# Substitutions in a nanobody against a dihydroorotate dehydrogenase subunit

The target is the electron transfer subunit of dihydroorotate dehydrogenase from Eubacteriales, or possibly one domain of it. The site combines strands, loops and short helical stretches, with acidic side chains lying among hydrophobic ones.

Target sequence: MRKTIFTLERTRQLAGDVWELTLAGDTSAVTAPGQFVNLELPGKFLRRPISVCGWDGGSLTLLVKEAGAGTRELVRLPEGTKLDTLTGLGNGFDVSAAPEGAVLVGGGIGIAPLYGLAKRMLEAGRKPAAVLGFRSGEDAFYLEEFAALGLELRPASEDGSLGTKGFVTDALKNLPDCRYVLACGPAPMLRAV

Starting nanobody: QVQLQESGGGLVQAGGSLRLSCAASGRSLSDYAVGWFRQAPGKEREFVAAISVSIDITYDADSVKGRFAISRDNAKNTVYLQMNSLKPEDTAVYYCAASRDKHRLSREEIYDYWGQGTQVTVSS

Computed backbone of the complex, before any changes:
């Protein structure tokens, strides 16, 4: 693990309460998809771990859901803000253990670490499918980003405004011969998968 | 610059159907998300439906779910709004709009290019 200064280079809103943050700094301690970071905000420590969505040569991408005062402050910081950041946290996903045709199942903000995993699997020559669930299409994010990786993408929404109406399990019925599933998301989703 | 022109509006009785077209010129719509918005007299413009940039993911406002369907025909450089089971409260000027943004497609502020609008009137 490594504590170092990152610079907030870009913030953009993805959904009503979800933001993409791009940070510049030393990413050398991020070694696996599914790892997370801790951020020190000006005047306080953010107590919520934030999953790594992506990292590449000194660029760190985080998807942040507004869940309390700390995350609301974080997503409103001006670009250029310096953030003391603890990286290299968690074991992450073992990309080598995920076979060709594995199905990645994500709900809400839980799709963030799955994006990084999908990207690394593709770089290793193993093509996953992704099932991404949201309450409604208005809450959805990162769908075009997942599609651009070139994997099979099945969105689902509880209200039917996007993709398969229902839970992620309903969208899974449309994927034949599923032998390996990795899920990340809220507890009700994980119980159903 | 992409230029948008709506057509297909008109007068229709409640329960009827209309198909609106949003034809683009100057640029291909294949690089744009397209949204439909509507504004009734004296009201704020509100979201109706949108279709995503490249993979044709569609989004619908609650008020039109199950009745309206957005679609895209890139060969004709046109986006359609099929409106079925029309109600008097659907009466409005309908606008199409285009954006290169991939997110928040229900928000009018992300759209950079707008058509002139077409009137839809639903009589009881």
């Amino acid at each position: 693990m490594r504590k170092t200064i990152f610079t907030l280079e870009r913030t953009r809103q993805l959904a009503g309460d979800v933001w993409e943050l791009t940070l510049a700094g030393d990413t050398s301690a991020v070694t696996a998809p599914g790892q997370f970071v801790n951020l020190e905000l000006p005047g306080k420590f953010l107590r919520r771990p934030i999953s790594v969505c992506g990292w590449d040569g000194g660029s760190l991408t985080l998807l942040v859901k507004e869940a309390g005062a700390g995350t609301r402050e974080l997503v409103r910081l001006p670009e250029g803000t310096k953030l003391d950041t603890l990286t290299g946290l968690g074991n992450g996903f073992d990309v080598s253990a995920a076979p060709e045709g594995a199905v990645l199942v994500g709900g809400g903000i839980g799709i963030a670490p799955l994006y990084g995993l999908a990207k690394r699997m593709l770089e290793a020559g193993r093509k996953p499918a992704a099932v991404l669930g949201f309450r409604s299409g208005e809450d959805a994010f990162y769908l075009e980003e997942f599609a651009a990786l070139g994997l099979e993408l099945r969105p689902a929404s509880e209200d039917g405004s996007l993709g398969t109406k229902g839970f992620v399990t309903d969208a899974l019925k449309n994927l034949p011969d599923c032998r390996y599933v990795l899920a990340c998301g809220p507890a009700p989703m994980l119980r159903a998968v | 610059q992409v230029q948008l022109q709506e057509s297909g509006g008109g007068l229709v009785q409640a329960g009827g159907s209309l198909r609106l077209s949003c034809a683009a010129s100057g640029r291909s719509l294949s690089d744009y998300a397209v949204g439909w918005f509507r504004q009734a007299p004296g009201k704020e413009r509100e979201f109706v439906a949108a279709i995503s940039v490249s993979i044709d993911i569609t989004y619908d406002a609650d008020s039109v779910k199950g009745r309206f369907a957005i679609s895209r025909d890139n060969a004709k450089n046109t986006v359609y709004l099929q409106m079925n089971s029309l109600k008097p409260e659907d009466t409005a000027v309908y606008y199409c709009a285009a954006s290169r943004d991939k997110h928040r497609l229900s928000r009018e502020e992300i759209y950079d290019y707008w058509g002139q609008g077409t009137q839809v009137t639903v009589s009881s």

Residues are numbered sequentially along each chain, without an antibody numbering scheme. All structures and outcomes here are computed, and none has been checked by experiment.

Initially, the binder's CDR2 loop hydrogen-bonds to target E144 through S52, V53 and S54, while I55, I57 and Y59 cover a patch formed by target A147, L143, L162 and G137. In CDR3, K102 meets target E144, H103 lies against L14 and F141, and R104 reaches Q13 and L14. Framework K65 forms a salt bridge with target D159.

## Trial 1: S54R

Replacing binder S54 with arginine is predicted to be advantageous. The serine hydrogen-bonds to target E144 through its side chain and backbone, whereas the arginine makes no lasting contact. Binder V53 and H103 also lose hydrogen bonds, to E144 and E145 respectively. However, binder K102 now forms a salt bridge with E144, and I55 reaches L143, so the benefit may be indirect. S54R is carried forward.

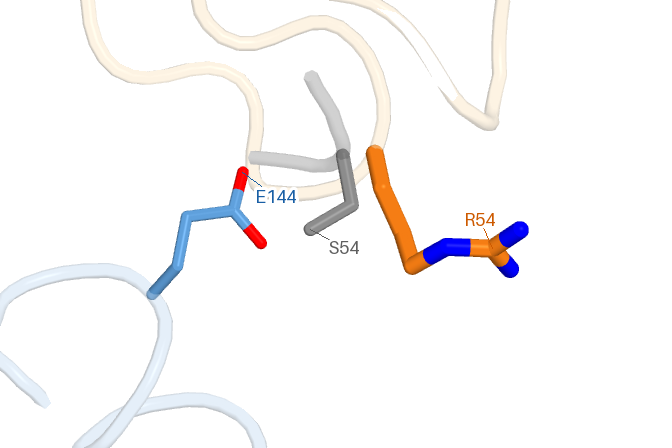
S54R beside target E144, with the old side chain in gray, the new one in orange and target residues in blue. Dashes in these pictures mark polar contacts in a single prediction; the description keeps to bonds found in a majority of the models.

## Trial 2: Y59L and R104Y

Together, Y59L and R104Y are predicted to be severely damaging. Binder Y59 normally rests against target G137 and L162, while R104 hydrogen-bonds to Q13 and lies along Q13, L14 and A15. The variant cannot be placed reliably on the target, and the effects of its substitutions cannot be separated. Both are discarded.

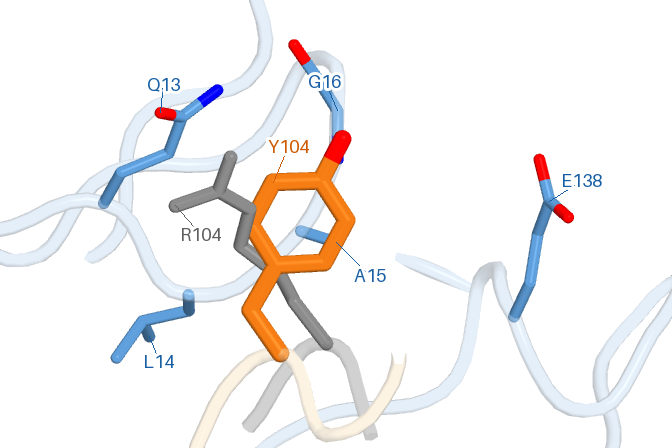
R104Y with target Q13, L14, A15, G16 and E138.

## Trial 3: I55L

The prediction for I55L is strongly damaging. Binder I55 fits against target L143, E144 and A147, but leucine yields no credible complex. The two side chains have the same size and similar hydrophobicity, which suggests that the position of the branch matters. Isoleucine stays.

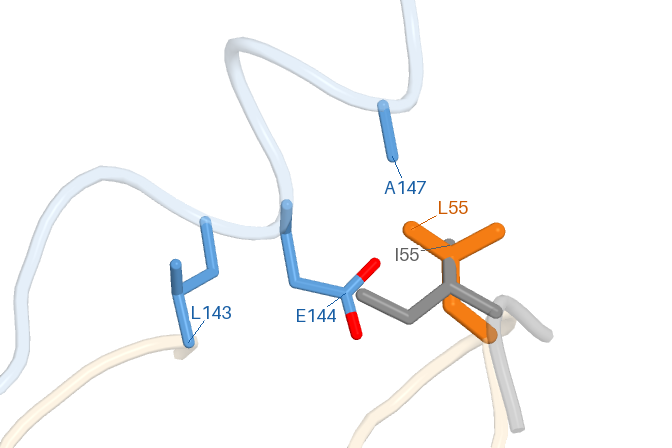
I55L with target L143, E144 and A147.

## Trial 4: H103Y

H103Y is predicted to be damaging. Binder H103 touches target L14 and F141 and hydrogen-bonds to the backbone of Y142. Tyrosine keeps the nonpolar contacts, adds one with Y142 and bonds to E145, but gives up the backbone bond. Neighbouring R104 also loses target L14. The smaller ring, with its hydrogen-bonding nitrogens, probably suits this space better, and histidine is retained.

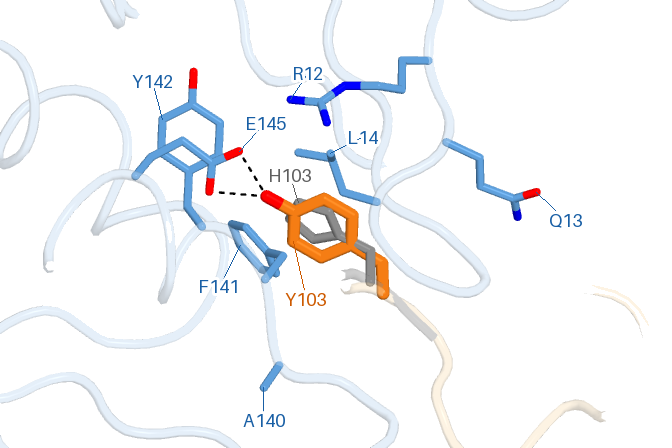
H103Y with nearby target residues, including L14, F141, Y142 and E145.

## Trial 5: I55W

Tryptophan at binder position 55 is predicted to be highly damaging. No dependable binding arrangement emerges to replace the isoleucine's fit against target L143, E144 and A147. The indole may be too bulky, although the leucine result shows that excess size cannot be the whole explanation at this position. I55W is dropped.

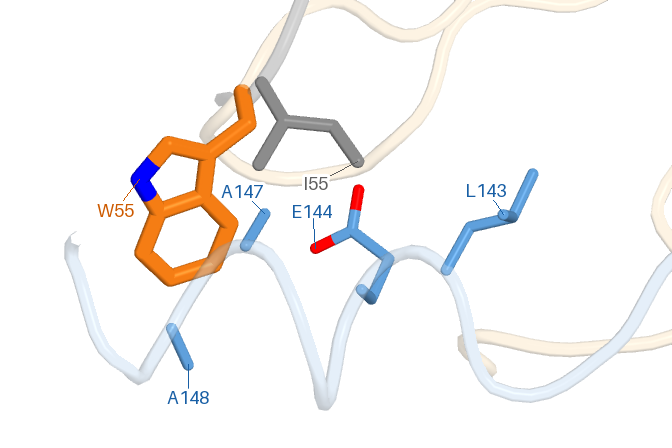
I55W with target L143, E144, A147 and A148.

## Trial 6: R104P

R104P is also predicted to be very damaging. The variant's position on the target is unresolved. Proline has neither the reach of binder R104 along target Q13, L14 and A15 nor a donor for its hydrogen bond to Q13, and it may distort CDR3 as well. Arginine remains.

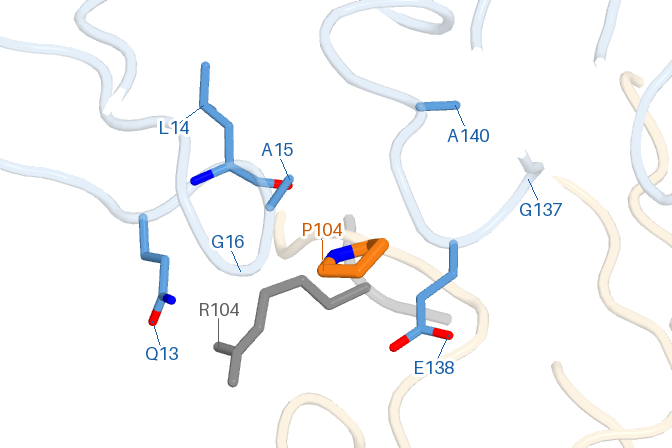
R104P with nearby target residues, including Q13, L14 and A15.

## Trial 7: R104K

A severely damaging effect is predicted for R104K. Lysine preserves the positive charge and much of the length, yet gives no trustworthy complex. Charge alone therefore seems insufficient: arginine's broad, flat guanidinium group may be needed against the target strand from Q13 to A15. The substitution is rejected.

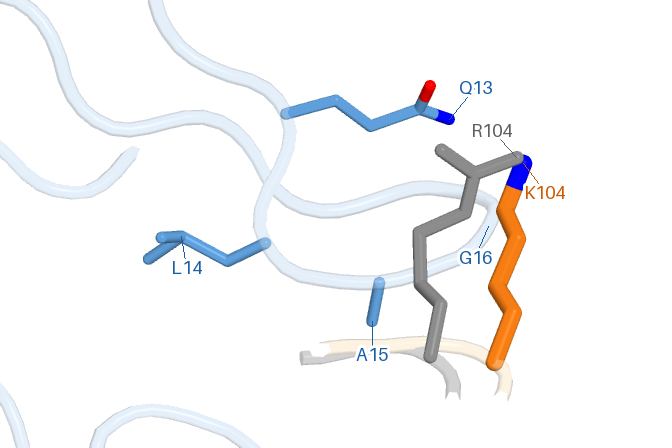
R104K with target Q13, L14, A15 and G16.

## Trial 8: Y59T

Y59T is predicted to be damaging. Binder Y59 spans target G137 and L162. With threonine, the binder shifts, and the new side chain touches L162 and G163 while hydrogen-bonding to the backbones of G160 and G163. Salt bridges appear from binder R54 to target E144 and from D62 to K165, but S52 loses its bond to E144, and H103 leaves L14 and F141 for G137. The new polar contacts apparently do not repay these losses, so tyrosine is kept.

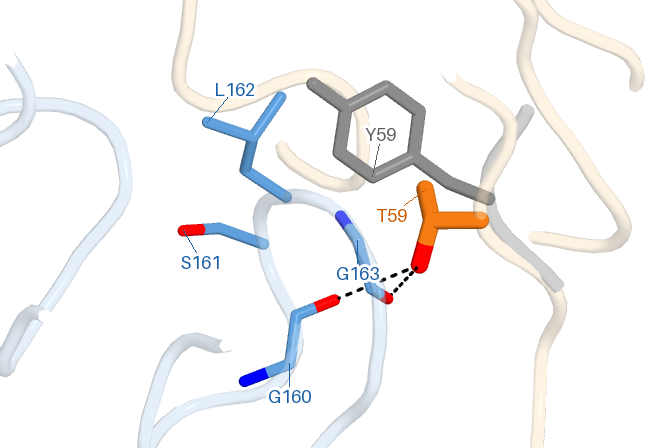
Y59T with target G160, S161, L162 and G163, the old binder overlaid on the new pose.

## Trial 9: I57E

Introducing glutamate at binder position 57 is predicted to be strongly damaging. In the best design so far, I57 nestles against target L143 and P155; the variant has no reliable placement. A carboxylate would be costly to bury against these nonpolar residues, especially on an already acidic surface. I57E is set aside.

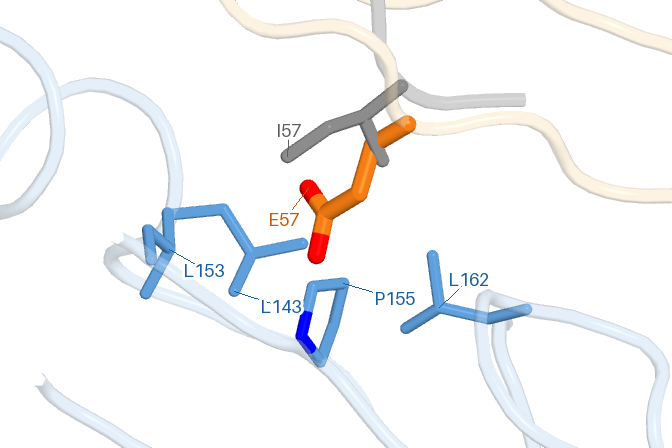
I57E with target L143, L153, P155 and L162, the variant overlaid on the earlier design's pose.

## Trial 10: S52H

S52H is predicted to be advantageous. Binder S52 offers target E144 only a hydrogen bond. Histidine preserves that bond and also lays its ring against the glutamate, and this added contact probably accounts for the gain. The design carrying S54R and S52H becomes the best design so far.

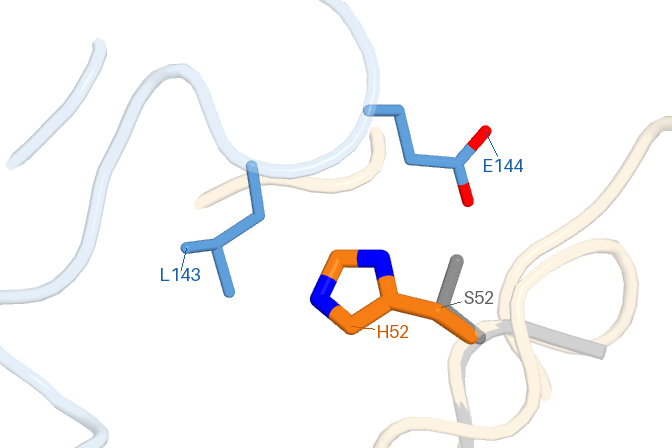
S52H with target L143 and E144.

## Trial 11: H52N

Changing that histidine to asparagine is predicted to be very damaging. Binder N52 still hydrogen-bonds to target E144 but lacks the ring's close fit. Binder K102 loses its packing against E144 and R104 loses L14, although R54 gains a salt bridge to E144 and I57 gains contact with L143. Serine and asparagine both fall short of histidine, pointing to the ring's value, but the contacts do not fully explain so large a drop. H52 stays.

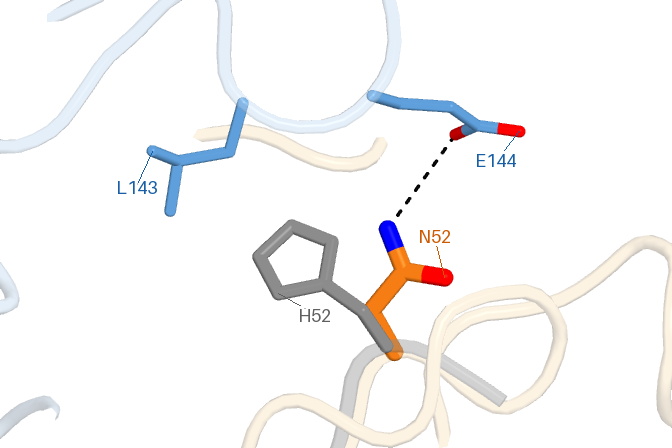
H52N with target L143 and E144.

## Trial 12: I55H and Y59K

The combination of I55H and Y59K is predicted to be severely damaging. It puts polar groups where binder I55 meets target L143, E144 and A147 and where Y59 meets G137 and L162. No convincing complex results, and either substitution could be responsible. Neither is kept.

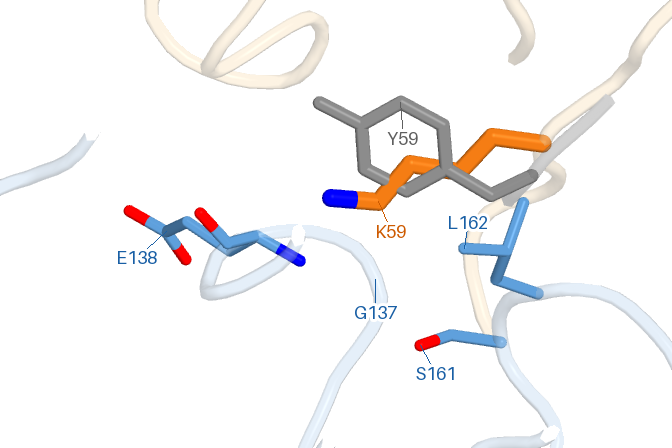
Y59K with target G137, E138, S161 and L162.

## Trial 13: Y59D and R104K

For Y59D with R104K, the predicted effect is highly damaging. The binder gives up the tyrosine ring against target G137 and L162 and the arginine along Q13 to A15, and its placement becomes uncertain. R104K alone did comparable harm in an earlier design, so this trial says little about aspartate itself. Both are discarded.

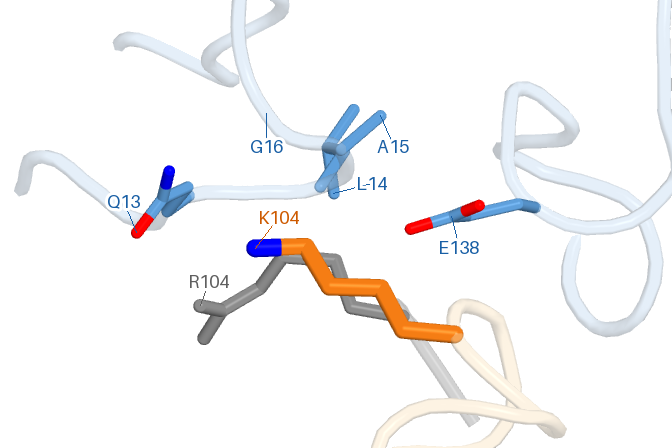
R104K with target Q13, L14, A15, G16 and E138.

## Trial 14: Y59K

On its own, Y59K is predicted to be strongly damaging. Lysine trades the ring's contacts with target G137 and L162 for a hydrogen bond to the G163 backbone, and the binder moves. Binder H103 picks up target A140 and R104 picks up E138, while K102 loses packing against E144 and K65 loses its bond to the D159 backbone. Even relief of the like-charge pairing between binder D62 and target D159 does not compensate. Taken with Y59T, this suggests that the tyrosine holds the binder in register, and it is retained.

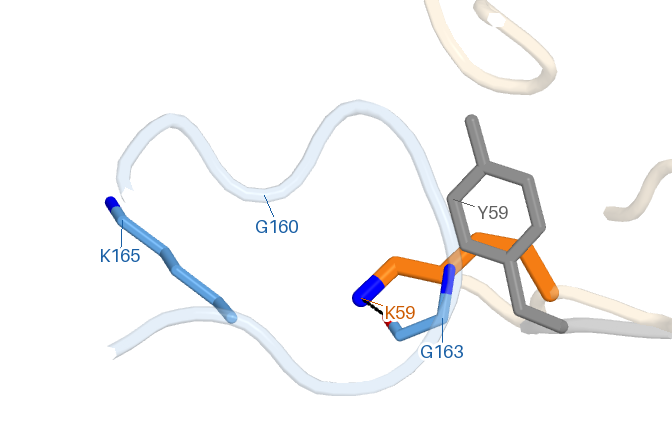
Y59K with target G160, G163 and K165, the old binder overlaid on the new pose.

## Trial 15: D101E and R107H

Together, D101E and R107H are predicted to be highly advantageous. Binder D101 only grazes target R12 and Q13, and E101 only grazes R12. Binder R107 scarcely reaches target E138, whereas H107 hydrogen-bonds to it. Y59 also gains a hydrogen bond to E138 and leaves L162, which I57 now covers, and H52 reaches L143. R104 loses its bond to target Q13. Closer engagement of E138 is a plausible cause of the gain, but neither substitution can be credited alone. Both are carried forward.

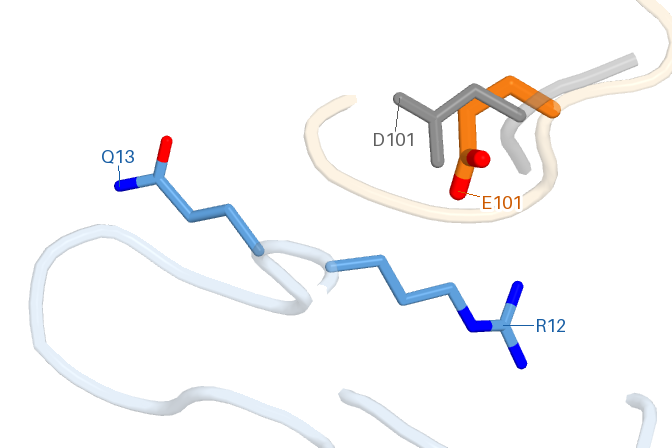
D101E with target R12 and Q13.

## Trial 16: R104G

R104G is predicted to be severely damaging. Binder R104 now lies along target Q13, L14 and A15 without a hydrogen bond, yet removing its side chain leaves no reliable complex. Its shape and surface coverage may matter more than that bond, though glycine could also loosen the loop. Arginine is kept.

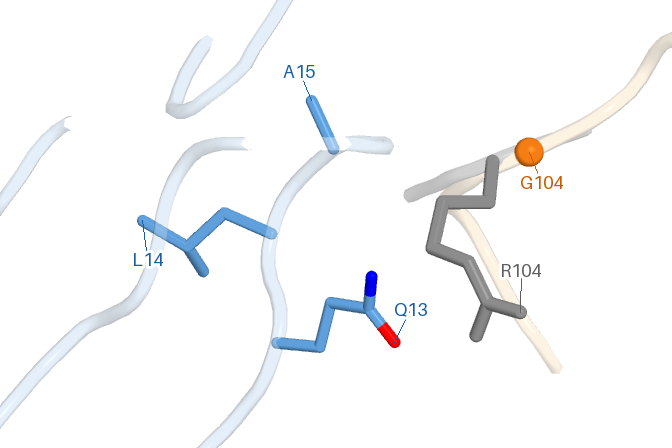
R104G with target Q13, L14 and A15.

## The resulting design

The best design overall comes from trial 15 and carries S52H, S54R, D101E and R107H. Its interface is modelled with confidence and is predicted to be much better than the starting one.

Final nanobody: QVQLQESGGGLVQAGGSLRLSCAASGRSLSDYAVGWFRQAPGKEREFVAAIHVRIDITYDADSVKGRFAISRDNAKNTVYLQMNSLKPEDTAVYYCAASREKHRLSHEEIYDYWGQGTQVTVSS

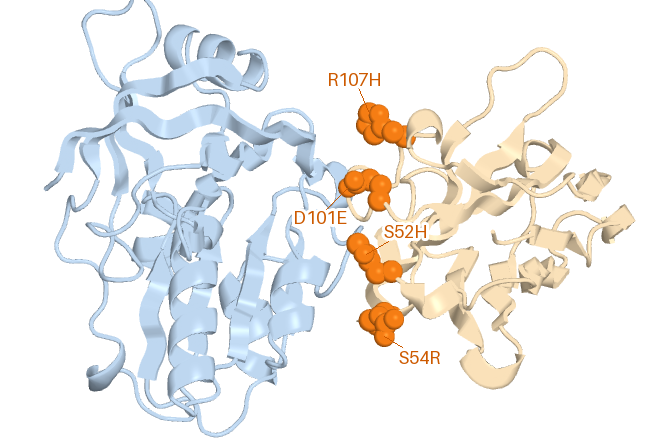
The final complex, with the target in pale blue, the binder in pale orange and side chains that differ from the start as orange spheres.

## What this target wants from a binder

The predictions favor engaging both target glutamates, E144 and E138. Binder H52 offers E144 a ring as well as a hydrogen bond, and K102 supplies a salt bridge. Binder Y59, S106 and H107 hydrogen-bond to E138, with H107 supported only in combination with E101. Arginine is preferred to serine at binder position 54, apparently indirectly.

They also favor closely fitted side chains: binder I55 against target L143 and A147, I57 against P155 and L162, and the Y59 ring beside G137. In CDR3, H103 suits target L14, F141 and the Y142 backbone, and R104 suits the strand from Q13 to A15.

The predictions argue against putting an acid at binder position 57, removing the ring at 52 or 59, or enlarging the ring at 103. Even conservative substitutions such as I55L and R104K are disfavored, and new hydrogen bonds or salt bridges are a poor trade when they displace the surrounding fit.